# Changes to a nanobody against a clostridial phosphatase domain

The target is a phosphotyrosine protein phosphatase I domain-containing protein from Clostridia.

Target sequence: MKRILFVCTGNTCRSSMAEALLRHLLDKEGLAGKFAISSAGTSAYPGMPASHNAVQALCDAGIDLSRHYSSCVDNASIDSADLILTMTASHKLHLLQLRPDAAFKTYTLTEYCEAAGKADIYDPFGGDLDIYINCRDEISKYIELLVKKLKEEGED

Starting nanobody, numbered sequentially along the chain: QVQLVESGGGLVQAGGSLRLSCAASGISFILSSMAWYRQDPGKQRALVARITTAILIYYDDSVKGRFTISRDNAKNTVHLQMNSLKPEDTAVYYCNAYDFRRRESYWGQGTQVTVSS

The two are predicted to dock like this:
Amino acid sequence: MKRILFVCTGNTCRSSMAEALLRHLLDKEGLAGKFAISSAGTSAYPGMPASHNAVQALCDAGIDLSRHYSSCVDNASIDSADLILTMTASHKLHLLQLRPDAAFKTYTLTEYCEAAGKADIYDPFGGDLDIYINCRDEISKYIELLVKKLKEEGED
Amino acid sequence: QVQLVESGGGLVQAGGSLRLSCAASGISFILSSMAWYRQDPGKQRALVARITTAILIYYDDSVKGRFTISRDNAKNTVHLQMNSLKPEDTAVYYCNAYDFRRRESYWGQGTQVTVSS
């Protein structure tokens, strides 16, 4: 069981969508039993639902995000994760300022998925549904690359 | 530099089929959402179908069940299989790419589809 933690600021938009999208694709690929997927925020209010537009954007893709509740990043979540994927370089920097010893397992999503990956996942907060759909689609492209990479590692 | 080259348009009788193709170069195809739009005279372009991933596919209600969008990431192509064509499907069809790495949208030149009654 490999434990993957997605991290953004509030855990109501980007990281919650990434968690749901990865879990969905792993289930579709018959790999759900090999991975535990979670998400958290660097400055989350614990127990908040995913934003309305994030729920709607995933619903439009046939994915139910309505049961998501935010968590704040803590030592237990960092320690339990085998891989930490942050939505932005700033999230990565924040996490490593708190826990420098996690550097070996902490990457931005884009840098982990492609050799030239330095892009941040755009923050849809405050935007309309179209902005959230664009964010969902961007994350989904990287989730496809991530699943390919995870399958290759499992074949070792 | 960026090129989206459409093909496969033409004249077809109602009830017939056409397959539109779009070959893309100069974009980050793997990290792009691909789409087909149509334009009627005097109107703005309207989204017909979009494919981001195998599970993130959108169709306009007027074409659901008749049109199928697909992409081939190895060949950098996107296709629109248009079945059960109606005279109302007559329009110029445009290939569109949104490149998430560059955060830019690109358009093809358009291809005419004409469906005779």
């Amino acid at each position: 069981m490999k434990r993957i933690l997605f991290v953004c600021t509030g855990n109501t938009c980007r990281s919650s969508m990434a968690e749901a999208l990865l879990r969905h694709l792993l289930d579709k690929e018959g790999l759900a039993g090999k991975f535990a997927i979670s998400s958290a925020g660097t400055s989350a209010y614990p127990g908040m639902p995913a934003s309305h537009n994030a729920v709607q954007a995933l619903c439009d893709a046939g994915i139910d995000l309505s049961r998501h509740y935010s968590s704040c990043v803590d030592n237990a979540s960092i320690d339990s994760a085998d891989l930490i994927l942050t939505m932005t370089a700033s999230h990565k920097l924040h996490l490593l300022q708190l826990r420098p010893d996690a550097a070996f397992k902490t990457y931005t999503l884009t840098e982990y998925c492609e050799a030239a990956g330095k892009a941040d996942i755009y923050d849809p907060f405050g935007g309309d549904l179209d902005i959230y759909i664009n964010c969902r689609d961007e994350i989904s492209k990287y989730i496809e690359l991530l699943v390919k990479k995870l399958k290759e590692e499992g074949e070792d | 530099q960026v090129q989206l080259v459409e093909s496969g348009g033409g004249l077809v009788q109602a009830g017939g089929s056409l397959r539109l193709s779009c070959a893309a170069s100069g974009i980050s195809f793997i990290l792009s959402s691909m789409a087909w739009y149509r334009q009627d005279p005097g109107k703005q372009r309207a989204l017909v179908a979009r494919i981001t991933t195998a599970i993130l596919i959108y169709y306009d209600d007027s074409v659901k069940g008749r049109f199928t969008i697909s992409r081939d990431n190895a060949k950098n192509t996107v296709h629109l299989q248009m079945n059960s064509l109606k005279p109302e499907d007559t329009a110029v069809y445009y290939c569109n790419a949104y490149d998430f790495r560059r955060r830019e949208s690109y358009w093809g030149q358009g291809t005419q589809v004409t469906v005779s009654s």

All structures and effects on binding described here are computed predictions, not laboratory measurements.

## Round 1: I30S and Y98F

The predicted effect of I30S with Y98F is negative. Binder Ser30 keeps the backbone hydrogen bond to target Lys141 but loses isoleucine's packing against target Leu145. Binder Phe98, lacking tyrosine's hydroxyl, gives up a faint contact with target Asn134. Either loss could matter, and the starting design remains the baseline.

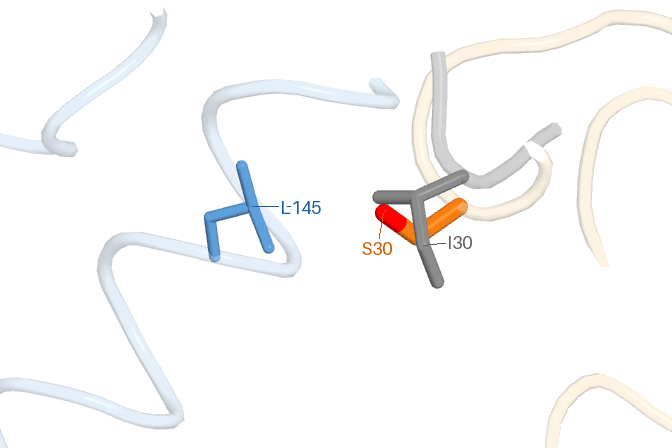
I30S beside target Leu145, with the old side chain in gray, the new one in orange and target residues in blue. Each close-up shows one of several predicted models, with close polar atoms joined by dashes; the description keeps to bonds found in a majority of the models.

## Round 2: Y98R

Y98R makes a poorer predicted binder and is dropped. Arginine grazes target Asn134 just as tyrosine does, so the contacts do not explain the decline.

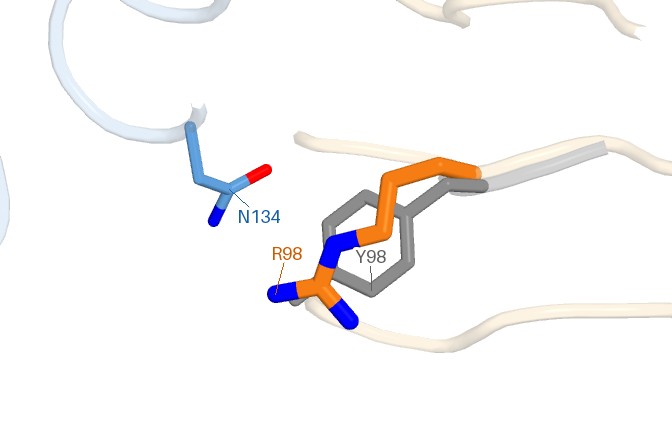
Y98R with target Asn134.

## Round 3: I30S, L56F and Y98F

Together, I30S, L56F and Y98F leave predicted binding about level, and the baseline stands. The pose shifts: binder Phe56 lies against target Leu21 and Ser140, whereas leucine meets target Ala61 and Arg136, and binder Phe98 settles onto target Asn134. Meanwhile, binder residues 30 and 52 lose their backbone hydrogen bonds to target Lys141. Gains and losses may cancel.

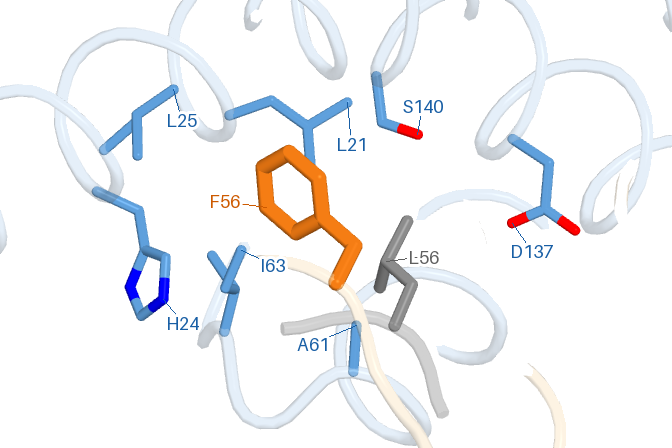
L56F among target residues including Leu21, Ala61 and Ser140.

## Round 4: L31V and E104Q

L31V and E104Q have a negative predicted effect, and neither is kept. Binder Leu31 spans target Tyr142 and Leu145, but the shorter valine reaches only the tyrosine. Binder residue 104 has no lasting contact in either form. Lost hydrophobic packing is the simpler explanation, though the altered charge could contribute.

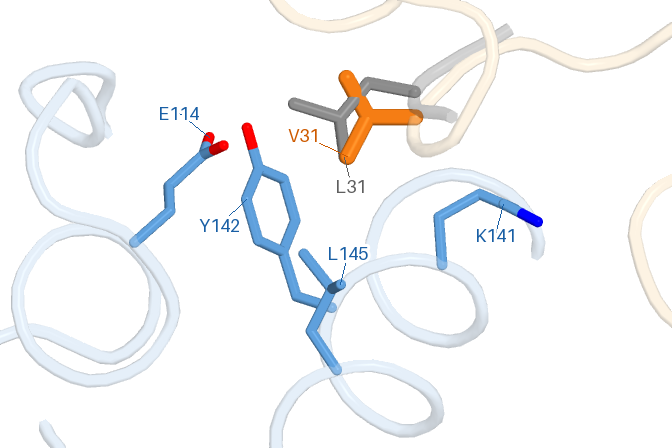
L31V with target Glu114, Lys141, Tyr142 and Leu145.

## Round 5: L31F, T53A and Y98S

Combining L31F, T53A and Y98S gives a far poorer predicted binder. It cannot be placed reliably, so its contacts are unknown. In the baseline, binder Leu31 rests on target Tyr142 and Leu145, and binder Thr53 on target Ser140 and Glu144. Enlarging one and trimming the other may spoil the fit, but the ring at binder position 98 goes too.

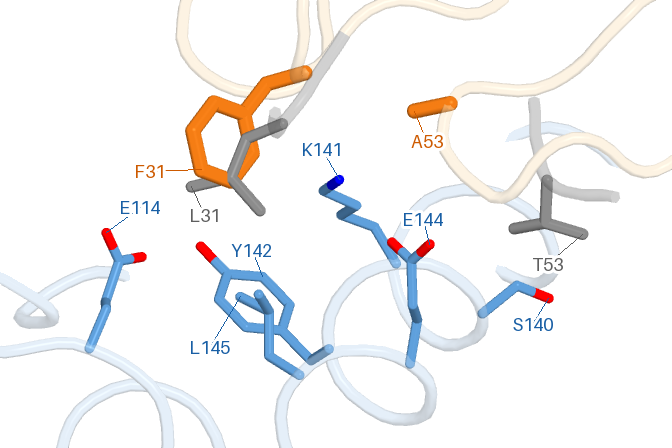
L31F and T53A with target residues including Ser140, Tyr142, Glu144 and Leu145.

## Round 6: S33R and R50K

For S33R with R50K, the predicted effect is strongly positive, and the pair enters the baseline. Binder Ser33 hardly reaches target Asp137, whereas the long, cationic arginine forms a salt bridge with it and a hydrogen bond to target Asn134. Binder residue 50 merely trades a glancing contact with target Asp137 for one with Ile133. The contacts point to position 33, although this round cannot separate the changes.

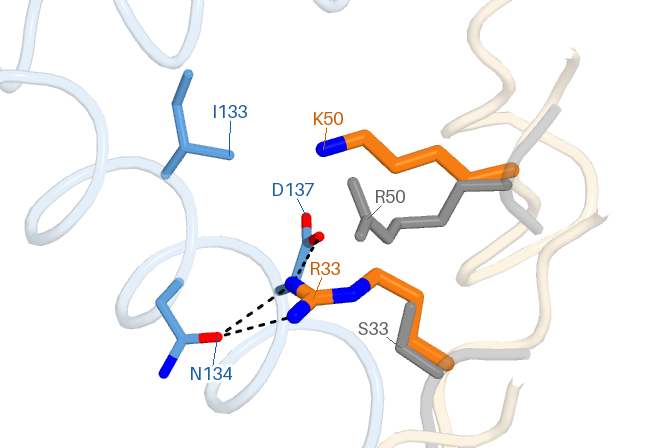
S33R and R50K with target Ile133, Asn134 and Asp137.

## Round 7: I30V, F100Y and R103M

I30V, F100Y and R103M yield a much poorer predicted binder, with no trustworthy pose. In the baseline, binder Arg103 pairs with target Glu138 and hydrogen-bonds to the backbone of target Asp120, roles methionine cannot fill. Tyrosine also adds a hydroxyl where binder Phe100 lies across target Asp137, Glu138 and Lys141, and valine shortens the side chain facing target Leu145. Any of these could contribute.

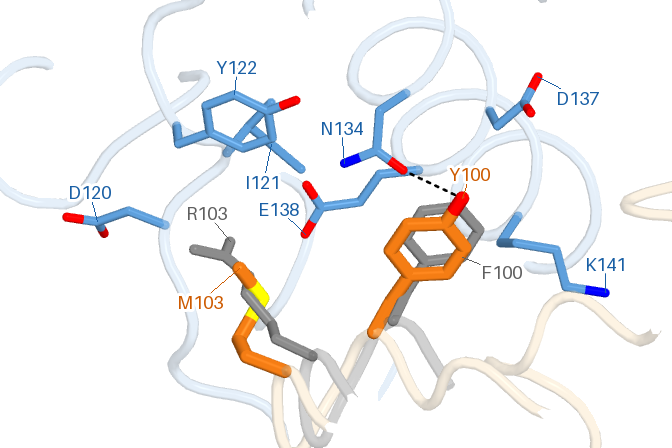
F100Y and R103M with target residues including Asp120, Asp137, Glu138 and Lys141.

## Round 8: K50R

K50R has a positive predicted effect and is carried forward. Lysine and arginine both only brush target Ile133, so the contacts offer no reason. With this reversion, however, the baseline differs from the start by S33R alone, which assigns the gain in round 6 to binder Arg33.

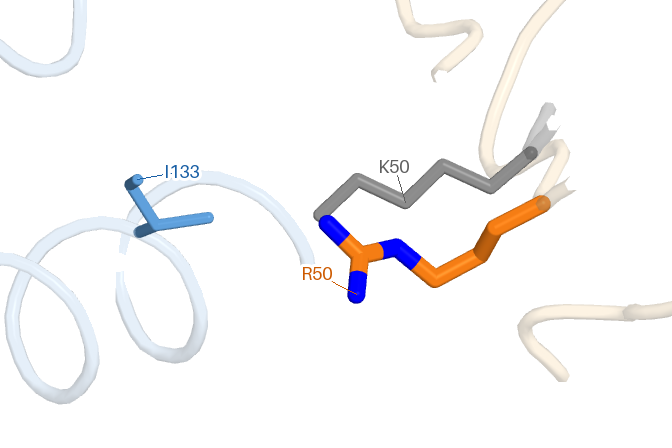
K50R with target Ile133.

## Round 9: I30S

On its own, I30S is about neutral for predicted binding, and the baseline is unchanged. Packing against target Leu145 disappears while the backbone hydrogen bond to target Lys141 survives. The isoleucine side chain thus seems dispensable, which casts suspicion on Y98F in round 1, albeit in a different background.

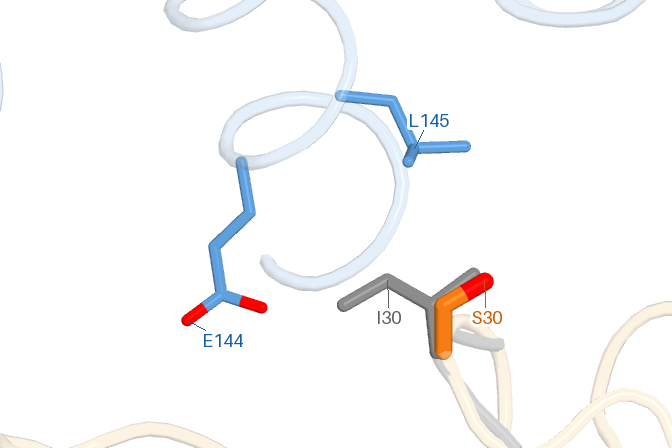
I30S with target Glu144 and Leu145.

## Round 10: F100W

The predicted effect of F100W is strongly negative. Tryptophan covers target Asp137, Glu138 and Lys141 as phenylalanine does, and binder Arg101 even gains packing against target Glu114. The contacts do not account for the loss; perhaps the larger ring sits less comfortably against this helix.

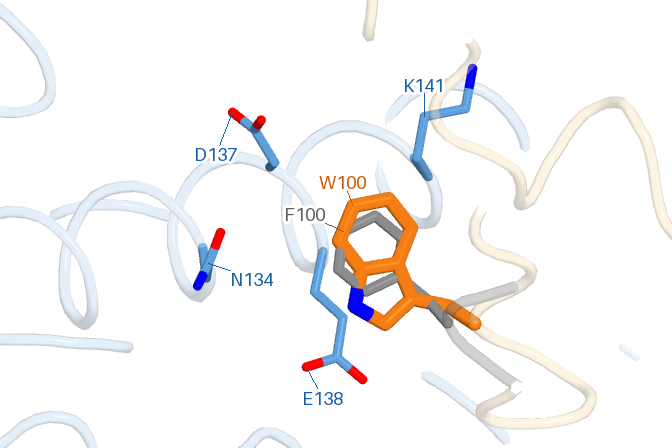
F100W with target Asn134, Asp137, Glu138 and Lys141.

## Round 11: I55N, L56I and F100N

With I55N, L56I and F100N, the nanobody is a far poorer predicted binder and finds no dependable pose. Small, polar asparagine is probably a weak substitute for binder Phe100 against the target helix. Still, the changes also affect binder Ile55, which skims target His24 and Lys28, and binder Leu56, which rests on target Ala61 and Arg136.

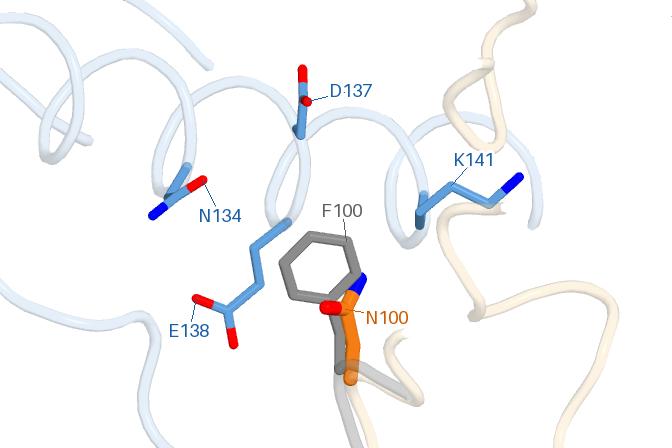
F100N, with the variant laid onto the earlier design's pose, beside target Asn134, Asp137, Glu138 and Lys141.

## Round 12: I55R, L56F and R103N

I55R, L56F and R103N have a large negative predicted effect, again without a reliable pose. Neutral asparagine cannot keep the salt bridge from binder Arg103 to target Glu138, and binder Arg55 could bring positive charge near target Lys28. Both are plausible costs, and the part played by binder Phe56 cannot be read.

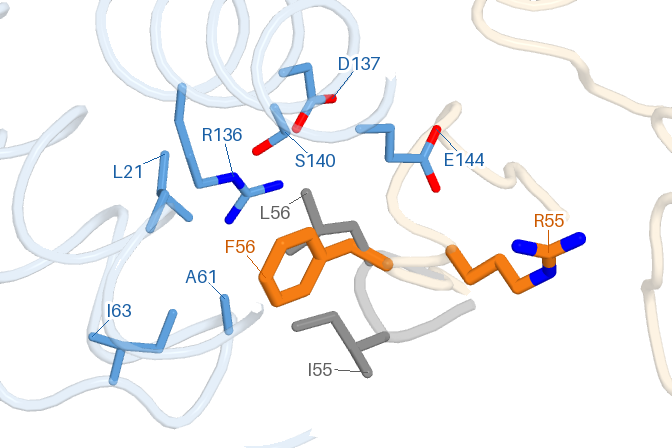
L56F and I55R, with the variant laid onto the earlier design's pose, near target residues including Leu21, Ala61, Arg136 and Glu144.

## Round 13: R101K

R101K makes essentially no difference to predicted binding and is not adopted. Lysine keeps the salt bridge to target Glu114 and also packs against it, while binder Leu56 loses its packing with target Arg136. Either positive side chain appears to serve here.

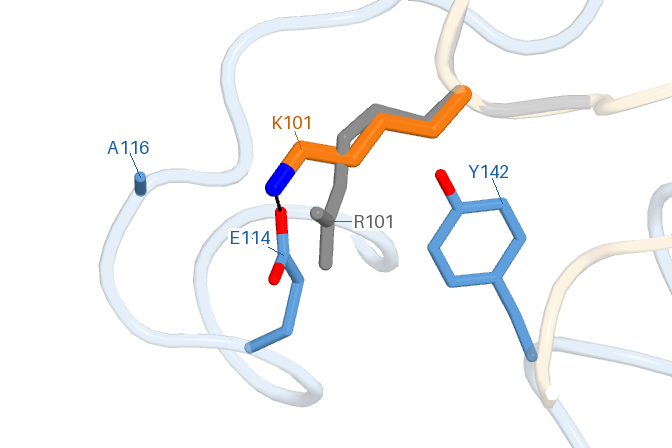
R101K with target Glu114, Ala116 and Tyr142.

## Round 14: I30S, T52V and L56F

I30S, T52V and L56F produce a better predicted binder, which becomes the baseline. Binder Phe56 retains leucine's contacts with target Ala61 and Arg136 and extends to target Leu21 and Ser140, while binder Ile55 gains packing on target Ala61. Binder Val52 gives up threonine's hydrogen bond to target Asp137 but preserves the packing and the backbone hydrogen bond to target Lys141. Binder Ser30 loses its own backbone bond and only grazes the target.

The ring may fill this partly hydrophobic patch more fully. Yet L56F is never tested alone and brings no net gain in rounds 3 and 12, so the credit belongs to the combination.

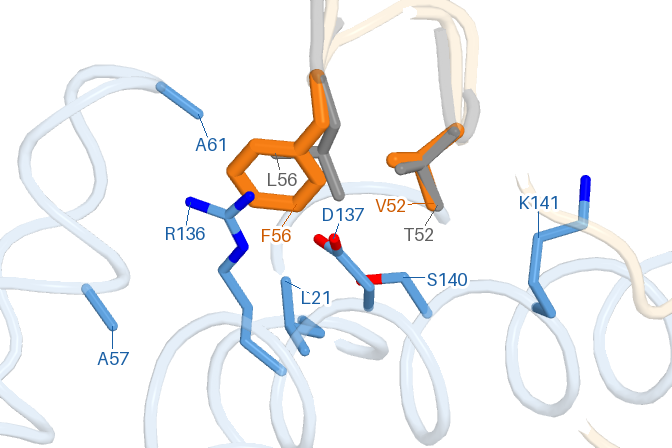
L56F and T52V with target residues including Leu21, Ala61, Arg136, Asp137, Ser140 and Lys141.

## Round 15: S30K, R33K and R103K

The predicted effect of S30K, R33K and R103K is negative. Binder Lys33 preserves the bonds to target Asn134 and Asp137. Binder Lys103 still pairs with target Glu138 but loses the hydrogen bond to the target Asp120 backbone, suggesting that arginine's broad guanidinium is better at serving both partners. Binder Lys30 gains packing on target Leu145 but approaches target Lys148, a possible source of repulsion.

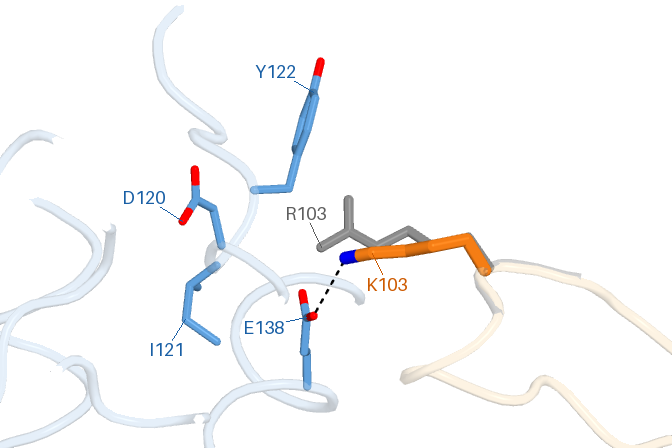
R103K with target Asp120, Ile121, Tyr122 and Glu138.

## Round 16: Y98R and F100Y

A far poorer predicted binder results from Y98R with F100Y. In a shifted pose, binder Tyr100 holds only target Glu138, losing Asp137 and Lys141, and binder Arg98 has no stable partner. Binder Leu31 loses its hydrophobic packing, and binder Val52 its backbone hydrogen bond. The added hydroxyl may disturb the ring's seat, but Y98R is already unfavorable alone in round 2.

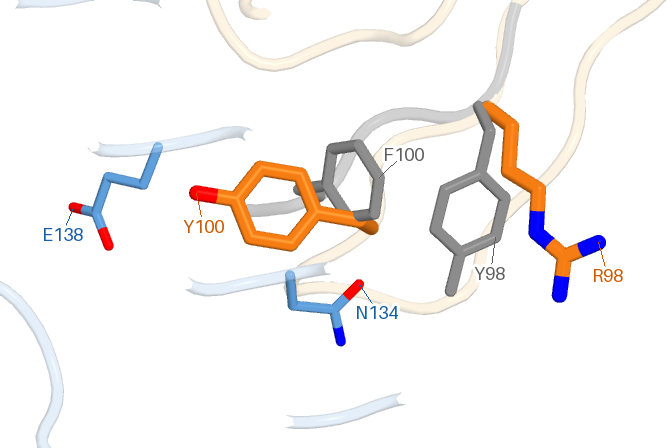
F100Y and Y98R, with the old binder laid onto the new pose, beside target Asn134 and Glu138.

## Round 17: T53M, I55N and R103H

T53M, I55N and R103H have a negative predicted effect, so the baseline stays. The pose moves, with binder Met53 lying on target Lys141, Glu144 and Leu145, and binder Asn55 hydrogen-bonding to target Glu144. Binder His103 meets target Tyr122 in place of arginine's bonds to target Asp120 and Glu138. Binder Leu31 again loses its packing, and binder Val52 its backbone bond. The new contacts apparently do not repay these losses.

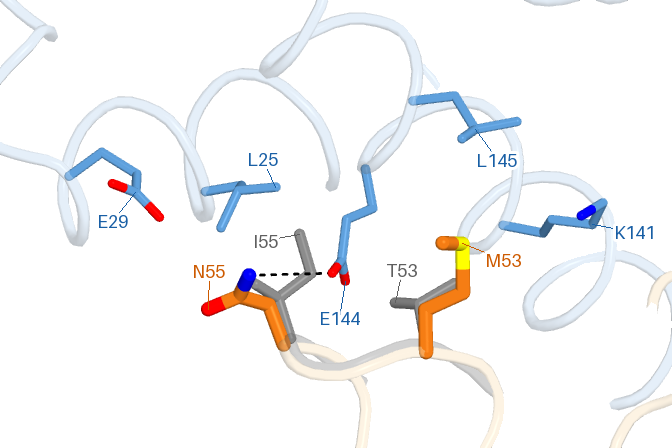
I55N and T53M, with the old binder laid onto the new pose, near target residues including Leu25, Lys141, Glu144 and Leu145.

## The final design

The best design comes from round 14 and carries I30S, S33R, T52V and L56F. It is a far better predicted binder than the start, with a confidently modelled interface.

Final sequence: QVQLVESGGGLVQAGGSLRLSCAASGISFSLSRMAWYRQDPGKQRALVARIVTAIFIYYDDSVKGRFTISRDNAKNTVHLQMNSLKPEDTAVYYCNAYDFRRRESYWGQGTQVTVSS

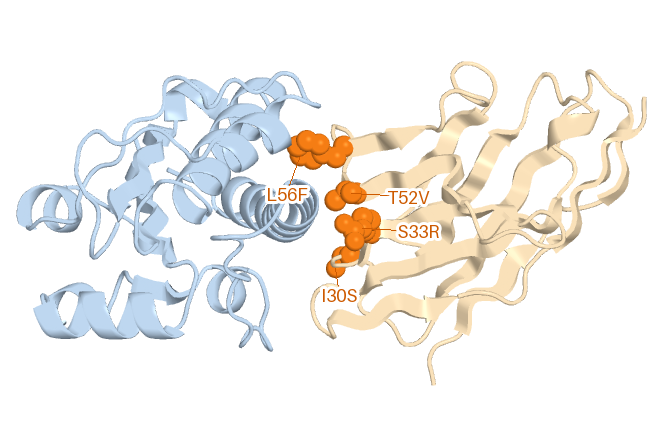
The whole final complex, with the target pale blue, the binder pale orange and side chains that differ from the start as orange spheres.

## What this target wants from a binder

The predictions favor positive side chains facing the target's acidic residues. The clearest case is binder Arg33 in CDR1, which reaches target Asp137 and Asn134. In CDR3, arginine at 103 links target Glu138 with the Asp120 backbone, while either arginine or lysine at 101 suits target Glu114.

Around these charges, they favor hydrophobic side chains of closely matched size: binder Phe100 across target Asp137, Glu138 and Lys141, and binder Leu31 against target Tyr142 and Leu145. In the binder's CDR2, the favored combination keeps Thr53 and Ile55, with Val52 backbone-bonded to target Lys141 and Phe56 reaching target Leu21 and Ala61.

The predictions argue directly against tryptophan at binder position 100, arginine at 98 and lysine at 50. On evidence from combined changes only, they also discourage other replacements of binder Phe100, replacing binder Leu31 or Arg103, and gaining new contacts at the price of displacing the pose.